# Swapping side chains on a minibinder against an actinomycete protein

Our target was an antitoxin Xre/MbcA/ParS-like toxin-binding domain-containing protein from Actinomycetes: MPTAVTTGQHARTARMDVHEVAAVLVQGLGPTLVAAMTGSKDRKLPSKWAKPDGPRPSADFTRRLQLGHRVWVALSESESEHVARQWFLGGNPVLHEDTPITAIREDRGSEVIEAVESFLRGDPDV

We began with this 66-residue minibinder: MILEIDLPKLGLRVEVDRDPRTGGYIMVVYRPSGRVVSRHRLFDKEQLLDLIKDLIWYHLQEKAAR

Predicted structure:
């Protein structure tokens, strides 16, 4: 599977309104997981970000939303939403057994991109 | 292995086993090919049942096409 898939999603995410990015993620992962992924203490904030007239996320929240969106779209379009959701929720060997949700919250973007590209490429799980 | 759930229409297979190190559970989600999608290390039955319910509930609900 080509690395161009995540590169193309990076460019697409960078051109999207952050409220649209949040809406896609809330629809796919639900607001609780989006709050966990961004580090928001307010469980209702992701649903507010998802509204076009809602509050604008901070720079840190925006960065994490954009990374999550890039990864979500790459997985859901190449595999399925069901695979994508389970991938986000489970421990990942490339991430040293952390979940992608945790790694995104911790701003470990290069590790997250490597993990999703390894998965889409079909690398061995060990 | 204590539980197997095949969901071929979703492209998933789920296997659950006891975690002998902790007394809890390991849930592994696979592609149909057998490749691992995710691993979940769970402390107790409630965490396990919550994830299984979420997966089944999500399966039963329709989502908008991309």
């Amino acid at each position: 599977m080509p690395t161009a898939v995540t590169t193309g999603q990076h460019a697409r995410t960078a051109r999207m309104d952050v409220h649209e990015v949040a809406a896609v993620l809330v629809q796919g992962l639900g607001p609780t997981l989006v709050a966990a992924m961004t580090g928001s203490k307010d469980r209702k904030l992701p649903s507010k970000w998802a509204k076009p007239d809602g509050p604008r996320p901070s720079a840190d929240f925006t960065r994490r939303l954009q990374l999550g969106h890039r990864v979500w779209v790459a997985l859901s379009e190449s595999e399925s939403e069901h695979v994508a959701r389970q991938w986000f929720l489970g421990g990942n060997p490339v991430l040293h057994e952390d979940t992608p949700i945790t790694a995104i919250r911790e701003d470990r973007g290069s590790e997250v991109i490597e993990a999703v590209e390894s998965f889409l490429r079909g690398d061995p799980d060990v | 292995m204590i539980l197997e759930i095949d969901l071929p229409k979703l492209g998933l297979r789920v296997e659950v086993d006891r975690d002998p190190r902790t007394g809890g559970y390991i849930m592994v989600v696979y592609r149909p090919s057998g490749r691992v999608v995710s691993r979940h290390r769970l402390f107790d039955k409630e965490q396990l049942l919550d994830l299984i319910k979420d997966l089944i509930w999500y399966h039963l609900q329709e989502k908008a096409a991309r």

The site combined the target's helical residues E79, H82, V83, R85, Q86, W87, L89 and F119 with loops around G91 and D125. The binder laid its fourth strand, residues 37 to 40, across it, flanked by loops and a helix.

Every structure and binding effect you will meet here was computed, and none was measured. Each round made swaps in the best design so far, the parent sequence. Swaps always refer to the binder, and residues numbered above 66 always belong to the target.

## Round 1: R35P/R39L/D54L

R35 and D54 formed salt bridges with the target's D125 and R85, while R39 paired backbones with G91. Given these swaps, the model expected diminished binding. No reliable pose emerged, but removing two salt bridges at once was a plausible cause.

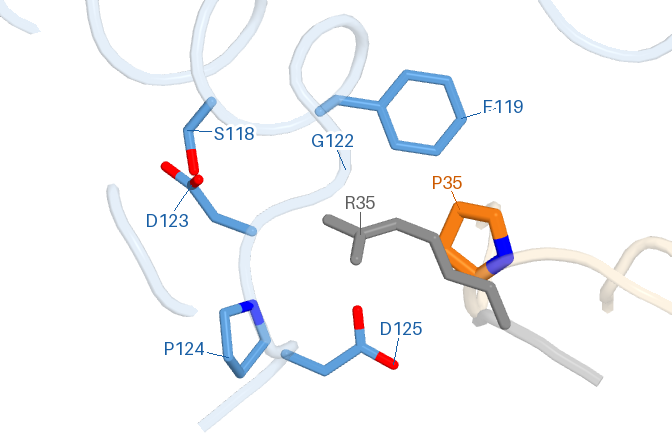
R35P is overlaid on the parent's pose near target G122, D123 and D125, with the old side chain gray, the new one orange and the target blue. The close-ups each come from a single predicted structure, whose polar contacts are dashed; only those that persist from model to model count as bonds in the text.

## Round 2: R35L/V37G/H40Q

R35 reached D125, V37 nestled among V83, Q86, W87 and F119, and H40 hydrogen-bonded to Q86. The predicted verdict was an impaired binder. Its placement was uncertain, though glycine probably left a hydrophobic patch uncovered and loosened the strand.

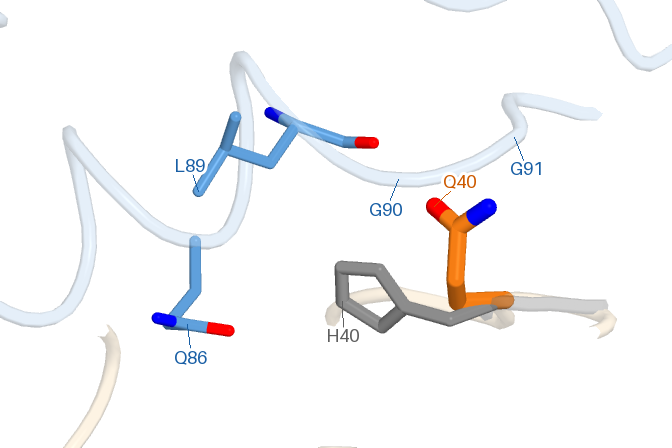
H40Q is overlaid on the parent's pose beside target Q86 and L89.

## Round 3: V29A/R39P/Y58F

V29 touched Q86, R39 bonded to G91, and Y58 leaned on H82 and R85. Bearing these swaps, the binder was predicted to bind less strongly. It found no convincing pose. Proline lacks a backbone NH and suits strands poorly, so it may have disrupted the G91 pairing.

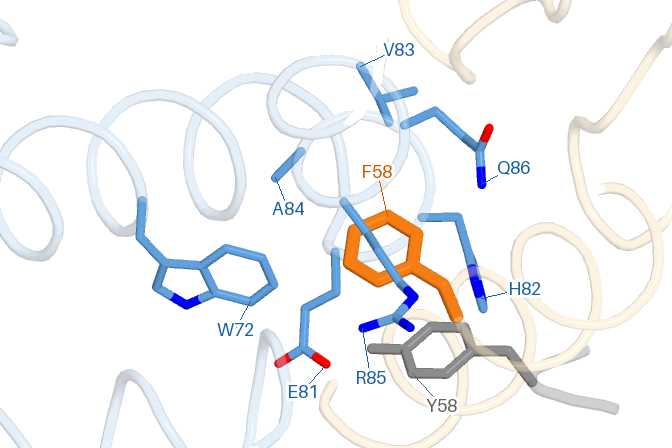
Y58F is overlaid on the parent's pose beside target H82 and R85.

## Round 4: L10T/S38Y

L10, in a loop, rested against H82, and S38 hydrogen-bonded to the backbone of Q86. Once both swaps were introduced, the modelled interaction weakened. Without a dependable structure, we could only suspect that tyrosine was too bulky so near the target's helix.

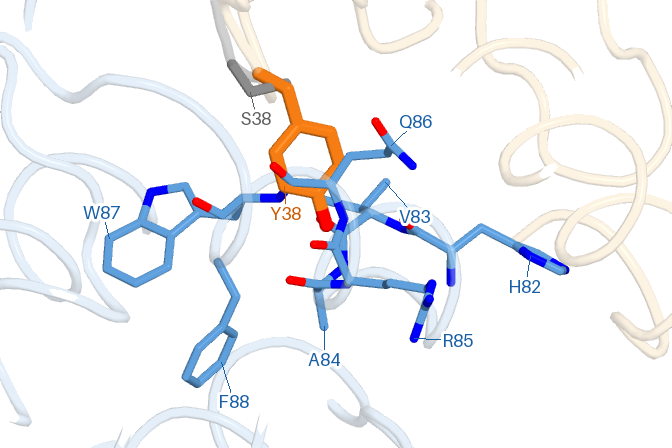
S38Y is overlaid on the parent's pose near target Q86 and W87.

## Round 5: R39N/K63H

R39 held G91 through its backbone, whereas K63 had no lasting partner. With these swaps in place, the binder appeared to underperform the parent sequence in the prediction. The pose was unresolved; perhaps asparagine, a poor strand former, supported the pairing less well.

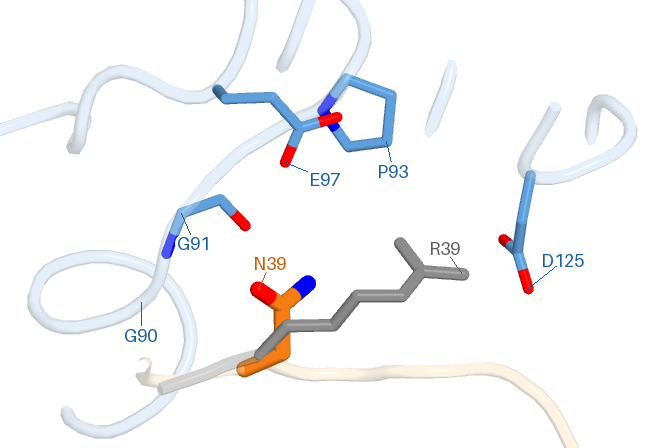
R39N is overlaid on the parent's pose near target G91 and E97.

## Round 6: V36H/K63L

V36 lay against D125, just ahead of the fourth strand, and K63 made no steady contact. This variant was annotated as lowering predicted affinity. It could not be placed reliably, so contacts offered no explanation.

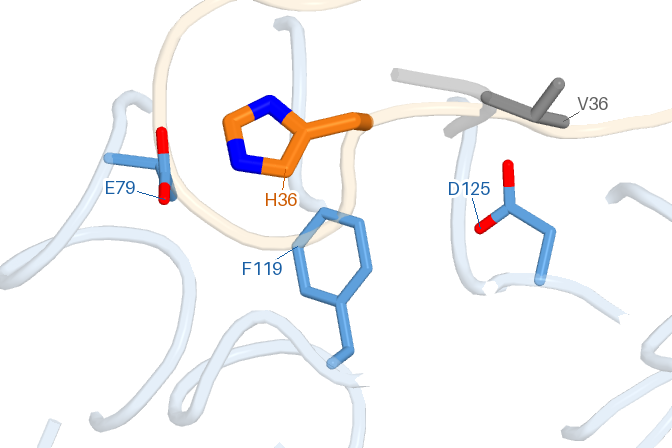
V36H is overlaid on the parent's pose near target F119 and D125.

## Round 7: L12V/S38E

L12, on the second strand, touched H82 and V83, and S38 bonded to Q86. Given this pair, the model expected poorer binding. The geometry stayed uncertain, but valine may have been too short, or glutamate too large and charged.

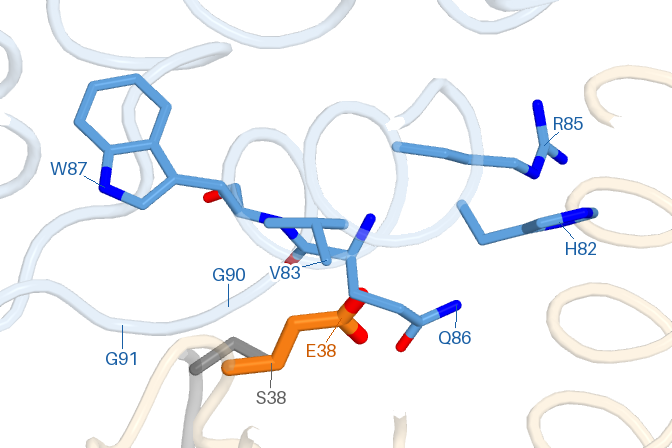
S38E is overlaid on the parent's pose near target Q86, W87 and G90.

## Round 8: L10S/K63Q

L10 made a nonpolar contact with H82, while K63 again had no partner. The computed verdict was a roughly equivalent binder, and the parent sequence stayed. S10 still touched H82 and added a hydrogen bond to it, but among other shifts, H40 lost its bond to Q86. Gains and losses may have cancelled.

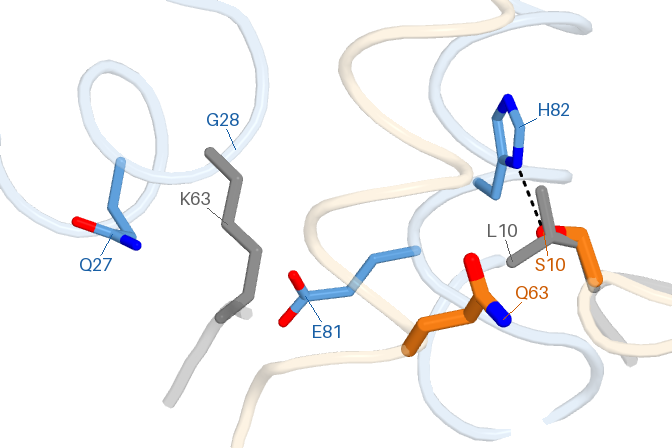
L10S/K63Q is shown with target E81 and H82.

## Round 9: R31P/R66Y

R31 formed a salt bridge with E79 and both touched and hydrogen-bonded to F119; terminal R66 held nothing steadily. Bearing these swaps, the binder was expected to bind less tightly. No clear pose resulted. Proline could not keep the salt bridge and may have distorted the loop.

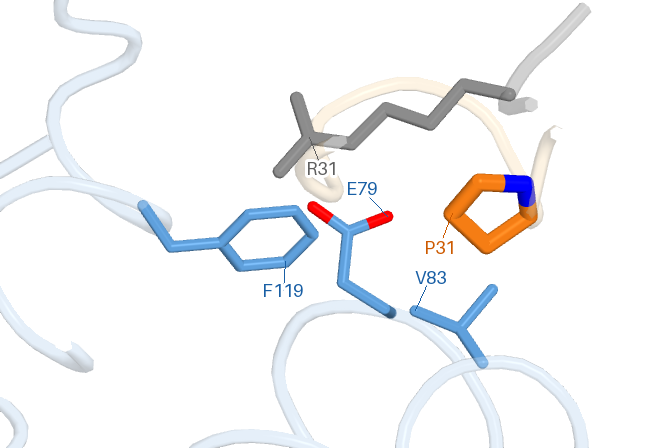
R31P is overlaid on the parent's pose near target E79, V83 and F119.

## Round 10: L12R/Y58R/R66F

L12 and Y58 flanked H82, also touching V83 and R85 respectively, while R66 lacked a partner. Once the swaps went in, the predicted interaction weakened. Placement was unreliable, but new positive charges beside hydrophobic V83 and positive R85 were likely liabilities.

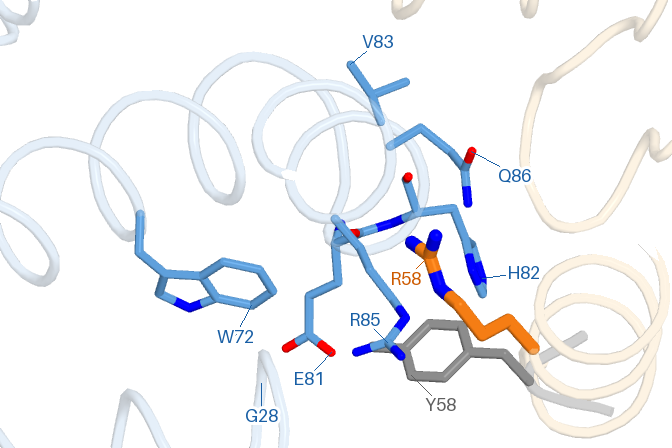
Y58R is overlaid on the parent's pose near target H82 and R85.

## Round 11: V36R/S38A

V36 contacted D125, and S38 hydrogen-bonded to the Q86 backbone. With both swaps in place, the binder was predicted to outbind the parent sequence by a wide margin, and it became the new parent.

A38 sat against Q86, R36 only grazed F119 and V126, and R35 gained a salt bridge with E79. Alanine may have fitted a tight space without burying a hydroxyl, but neither swap was tested alone.

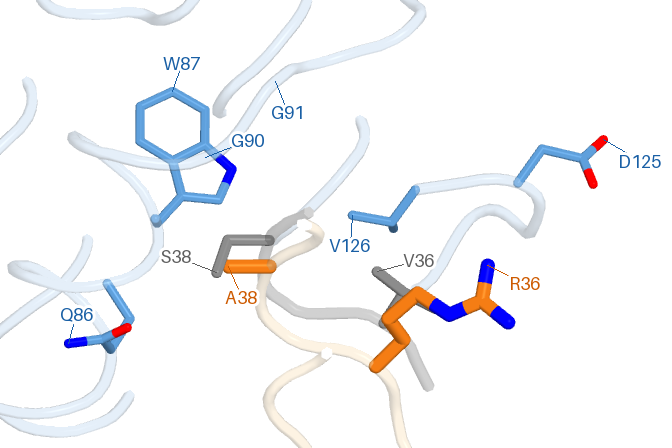
V36R/S38A is shown with target Q86, G90, D125 and V126.

## Round 12: H40F/L51K/A65R

H40 bonded to Q86 and lay over L89 and G90. L51, on the helix, just brushed L89, and A65 had no steady contact. This variant was annotated as enhancing predicted affinity, and all three swaps were carried forward.

F40 covered L89 and G90, K51 hydrogen-bonded to Q86, and R65 stayed free. R36 also reached G91 and P93. Histidine's two jobs were plausibly better divided between a hydrophobic ring and a flexible hydrogen-bond donor.

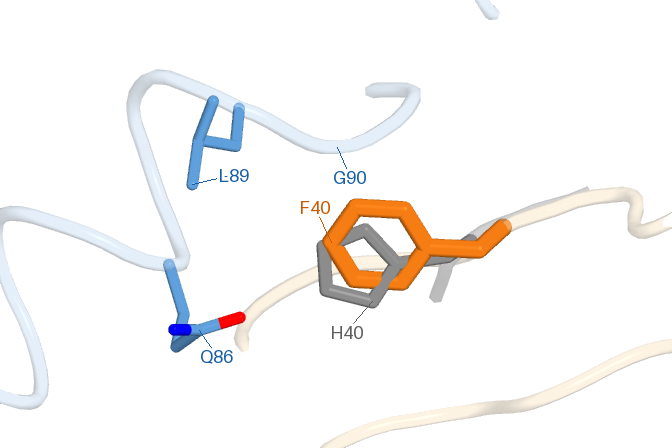
H40F is shown with target Q86, L89 and G90.

## Round 13: R31L/Y58E

R31 now paired with E79 and touched V83, while Y58 rested on R85. Given these swaps, the model expected improved binding, and this became the parent sequence.

L31 settled against E79, V83 and F119, and E58 hydrogen-bonded to H82. Covering that largely nonpolar patch may have been worth more than the salt bridge, although the new H82 bond could also explain the gain.

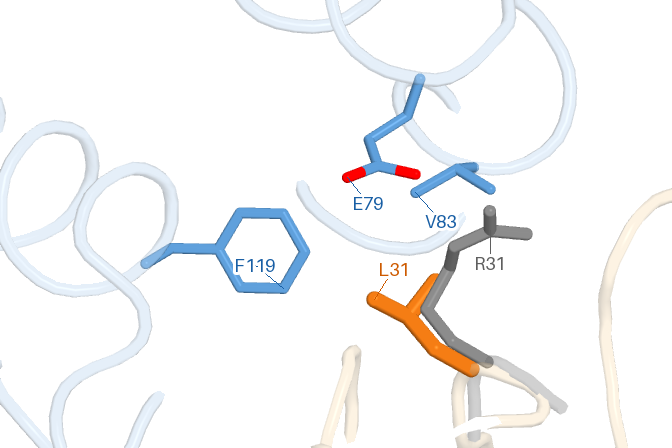
R31L is shown with target E79, V83 and F119.

## Round 14: R35E/R36N

By now R35 bonded to the F119 backbone and touched G122. R36 bonded to G91, touched P93 and D125, and formed a salt bridge with E97. The predicted verdict was a severely impaired binder, with no trustworthy pose. Stripping positive charge from this loop probably suited the acidic surroundings badly.

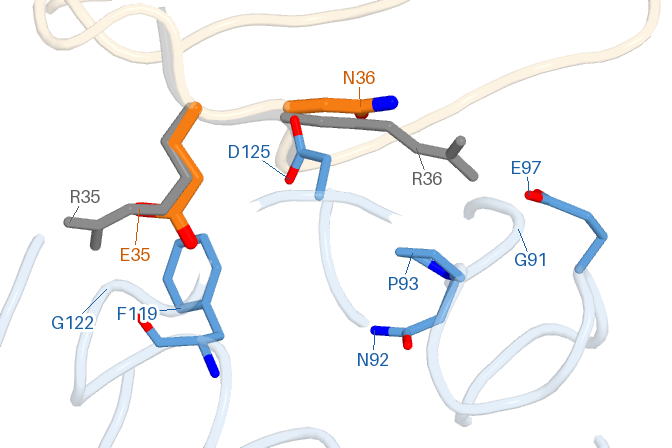
R35E/R36N is overlaid on the parent's pose near target E97, F119 and D125.

## Round 15: L31R/F40N

L31 covered E79, V83 and F119, and F40 covered L89 and G90. Bearing these swaps, the binder was modelled as binding far less strongly. R31 recovered its E79 salt bridge, but N40 scarcely reached the target, and R36 let go of G91, P93 and E97. Lost hydrophobic coverage likely contributed.

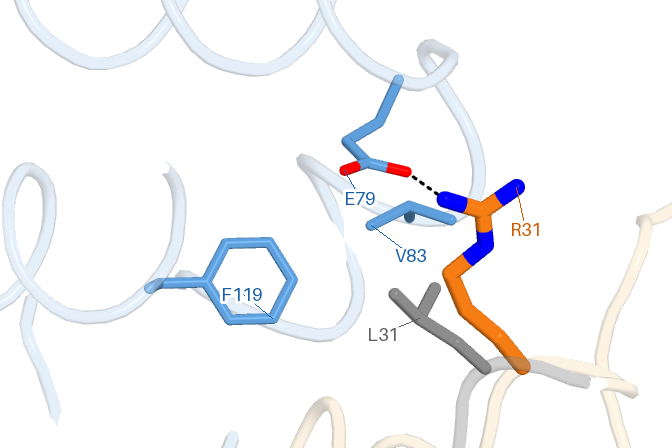
L31R is shown with target E79, V83 and F119.

## Round 16: L12N/L31K/R35Y

Both leucines touched V83, and R35 held the F119 backbone. Once these swaps were introduced, the computed interaction weakened sharply. N12 only skimmed V83, K31 paired with E79 and touched F119, and Y35 kept only G122. Again, a salt bridge to E79 apparently could not offset the losses around it.

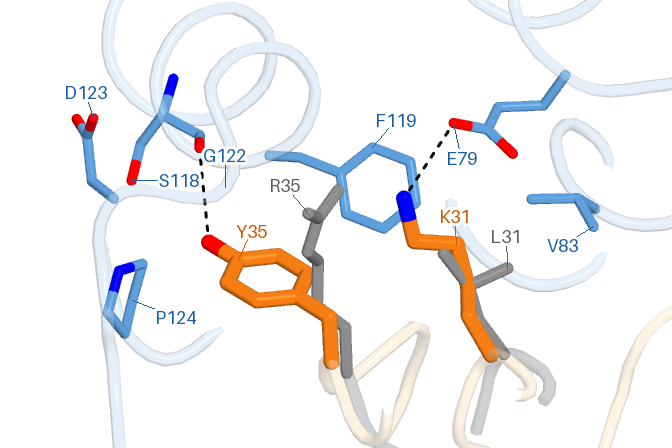
L31K/R35Y is shown with target E79, V83, F119 and G122.

## Round 17: R39N/K51M

R39 had both its G91 backbone bond and a salt bridge with E97, while K51 bonded to Q86. With these swaps in place, the binder was predicted to fall far short of the parent sequence.

N39 kept G91 and hydrogen-bonded to E97, but M51 had no lasting contact, and the pose shifted, costing R35 and R36 their hydrogen bonds. A neutral bond to E97 seemingly could not replace what the two charged side chains had supplied.

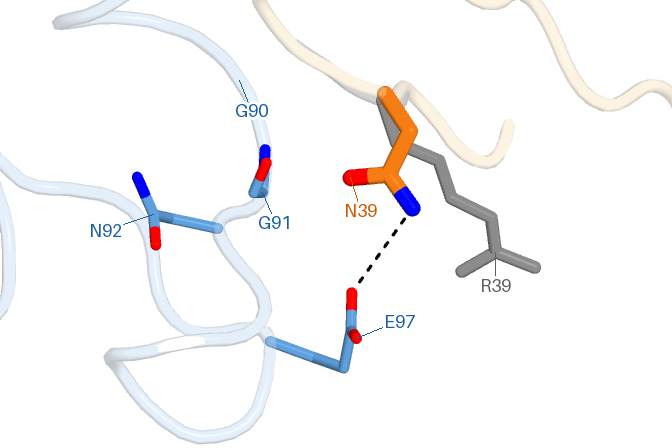
R39N is shown with target G91 and E97.

## Round 18: L12F/R35E

L12 touched V83, and R35 lay along F119 and G122. This variant was annotated as greatly lowering predicted affinity. With no reliable pose, crowding by phenylalanine and repulsion between glutamate and the acidic target both remained possible reasons.

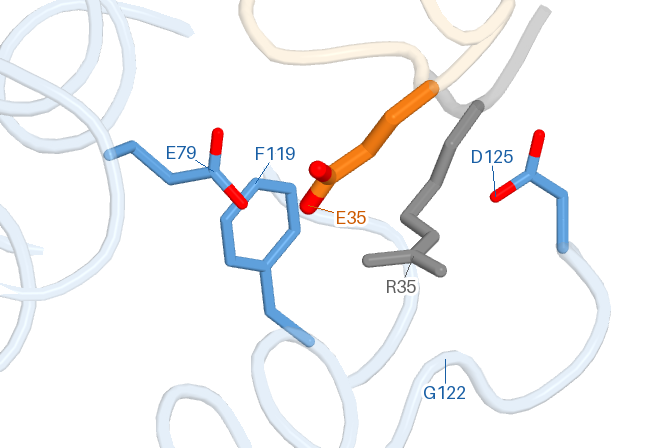
R35E is overlaid on the parent's pose near target E79, F119 and D125.

## Round 19: R39Q/L55N

R39 engaged G91 and E97, and L55, on the helix, lightly touched Q86. Given these swaps, the model expected greatly diminished binding.

Q39 kept only the backbone bond, and N55 touched L89. The binder's R41 picked up E97, but R36 lost G91 and E97, and K51 lost Q86. Disruption of this polar network probably outweighed the new contacts.

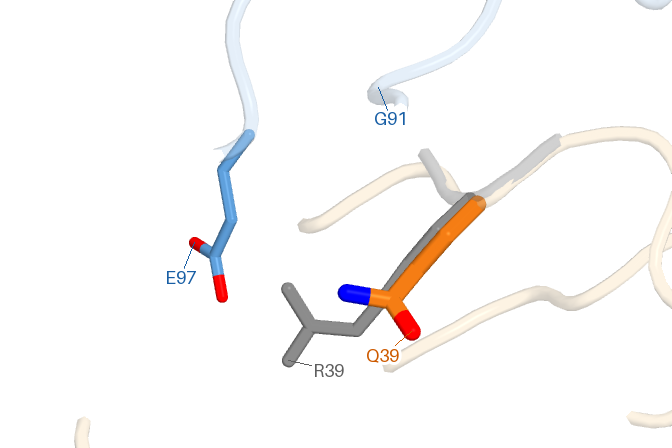
R39Q is shown with target G91 and E97.

## What this target wanted

The best design came from round 13. It carried R31L/V36R/S38A/H40F/L51K/Y58E/A65R, had a confidently modelled interface, and was predicted to bind far better than the start.

Here is its sequence: MILEIDLPKLGLRVEVDRDPRTGGYIMVVYLPSGRRVARFRLFDKEQLLDKIKDLIWEHLQEKARR

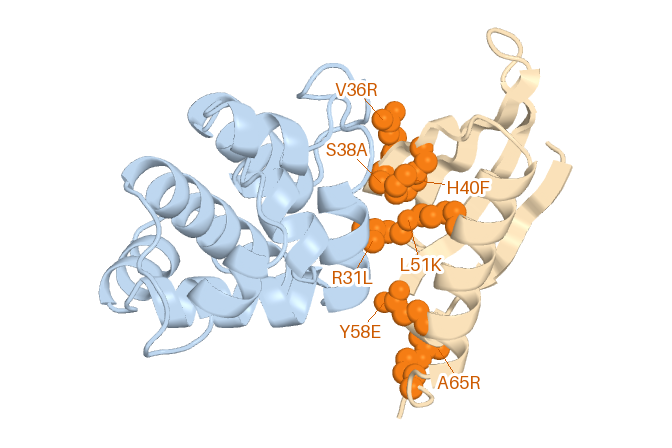
The final complex is shown with the target pale blue, the binder pale orange and the side chains changed from the start as orange spheres.

Because swaps came in groups, the lessons for single positions remained inferences. The predictions favored a strand paired with target G91, with valine at 37 against V83, W87 and F119, a small alanine at 38, and phenylalanine at 40 over L89 and G90. Leucines at 12 and 31 completed the cover of V83.

Around that core, they favored arginine at 35 for the F119 backbone and at 36 and 39 for E97, a donor such as lysine at 51 for Q86, and glutamate at 58 for H82, which the binder's L10 and E62 also touched.

They disfavored designs with glycine or proline in the strand, bulk at 38, acid at 35, a neutral residue at 39, or polar replacements for the hydrophobic side chains at 12, 31 and 40, even when that bought a salt bridge to E79.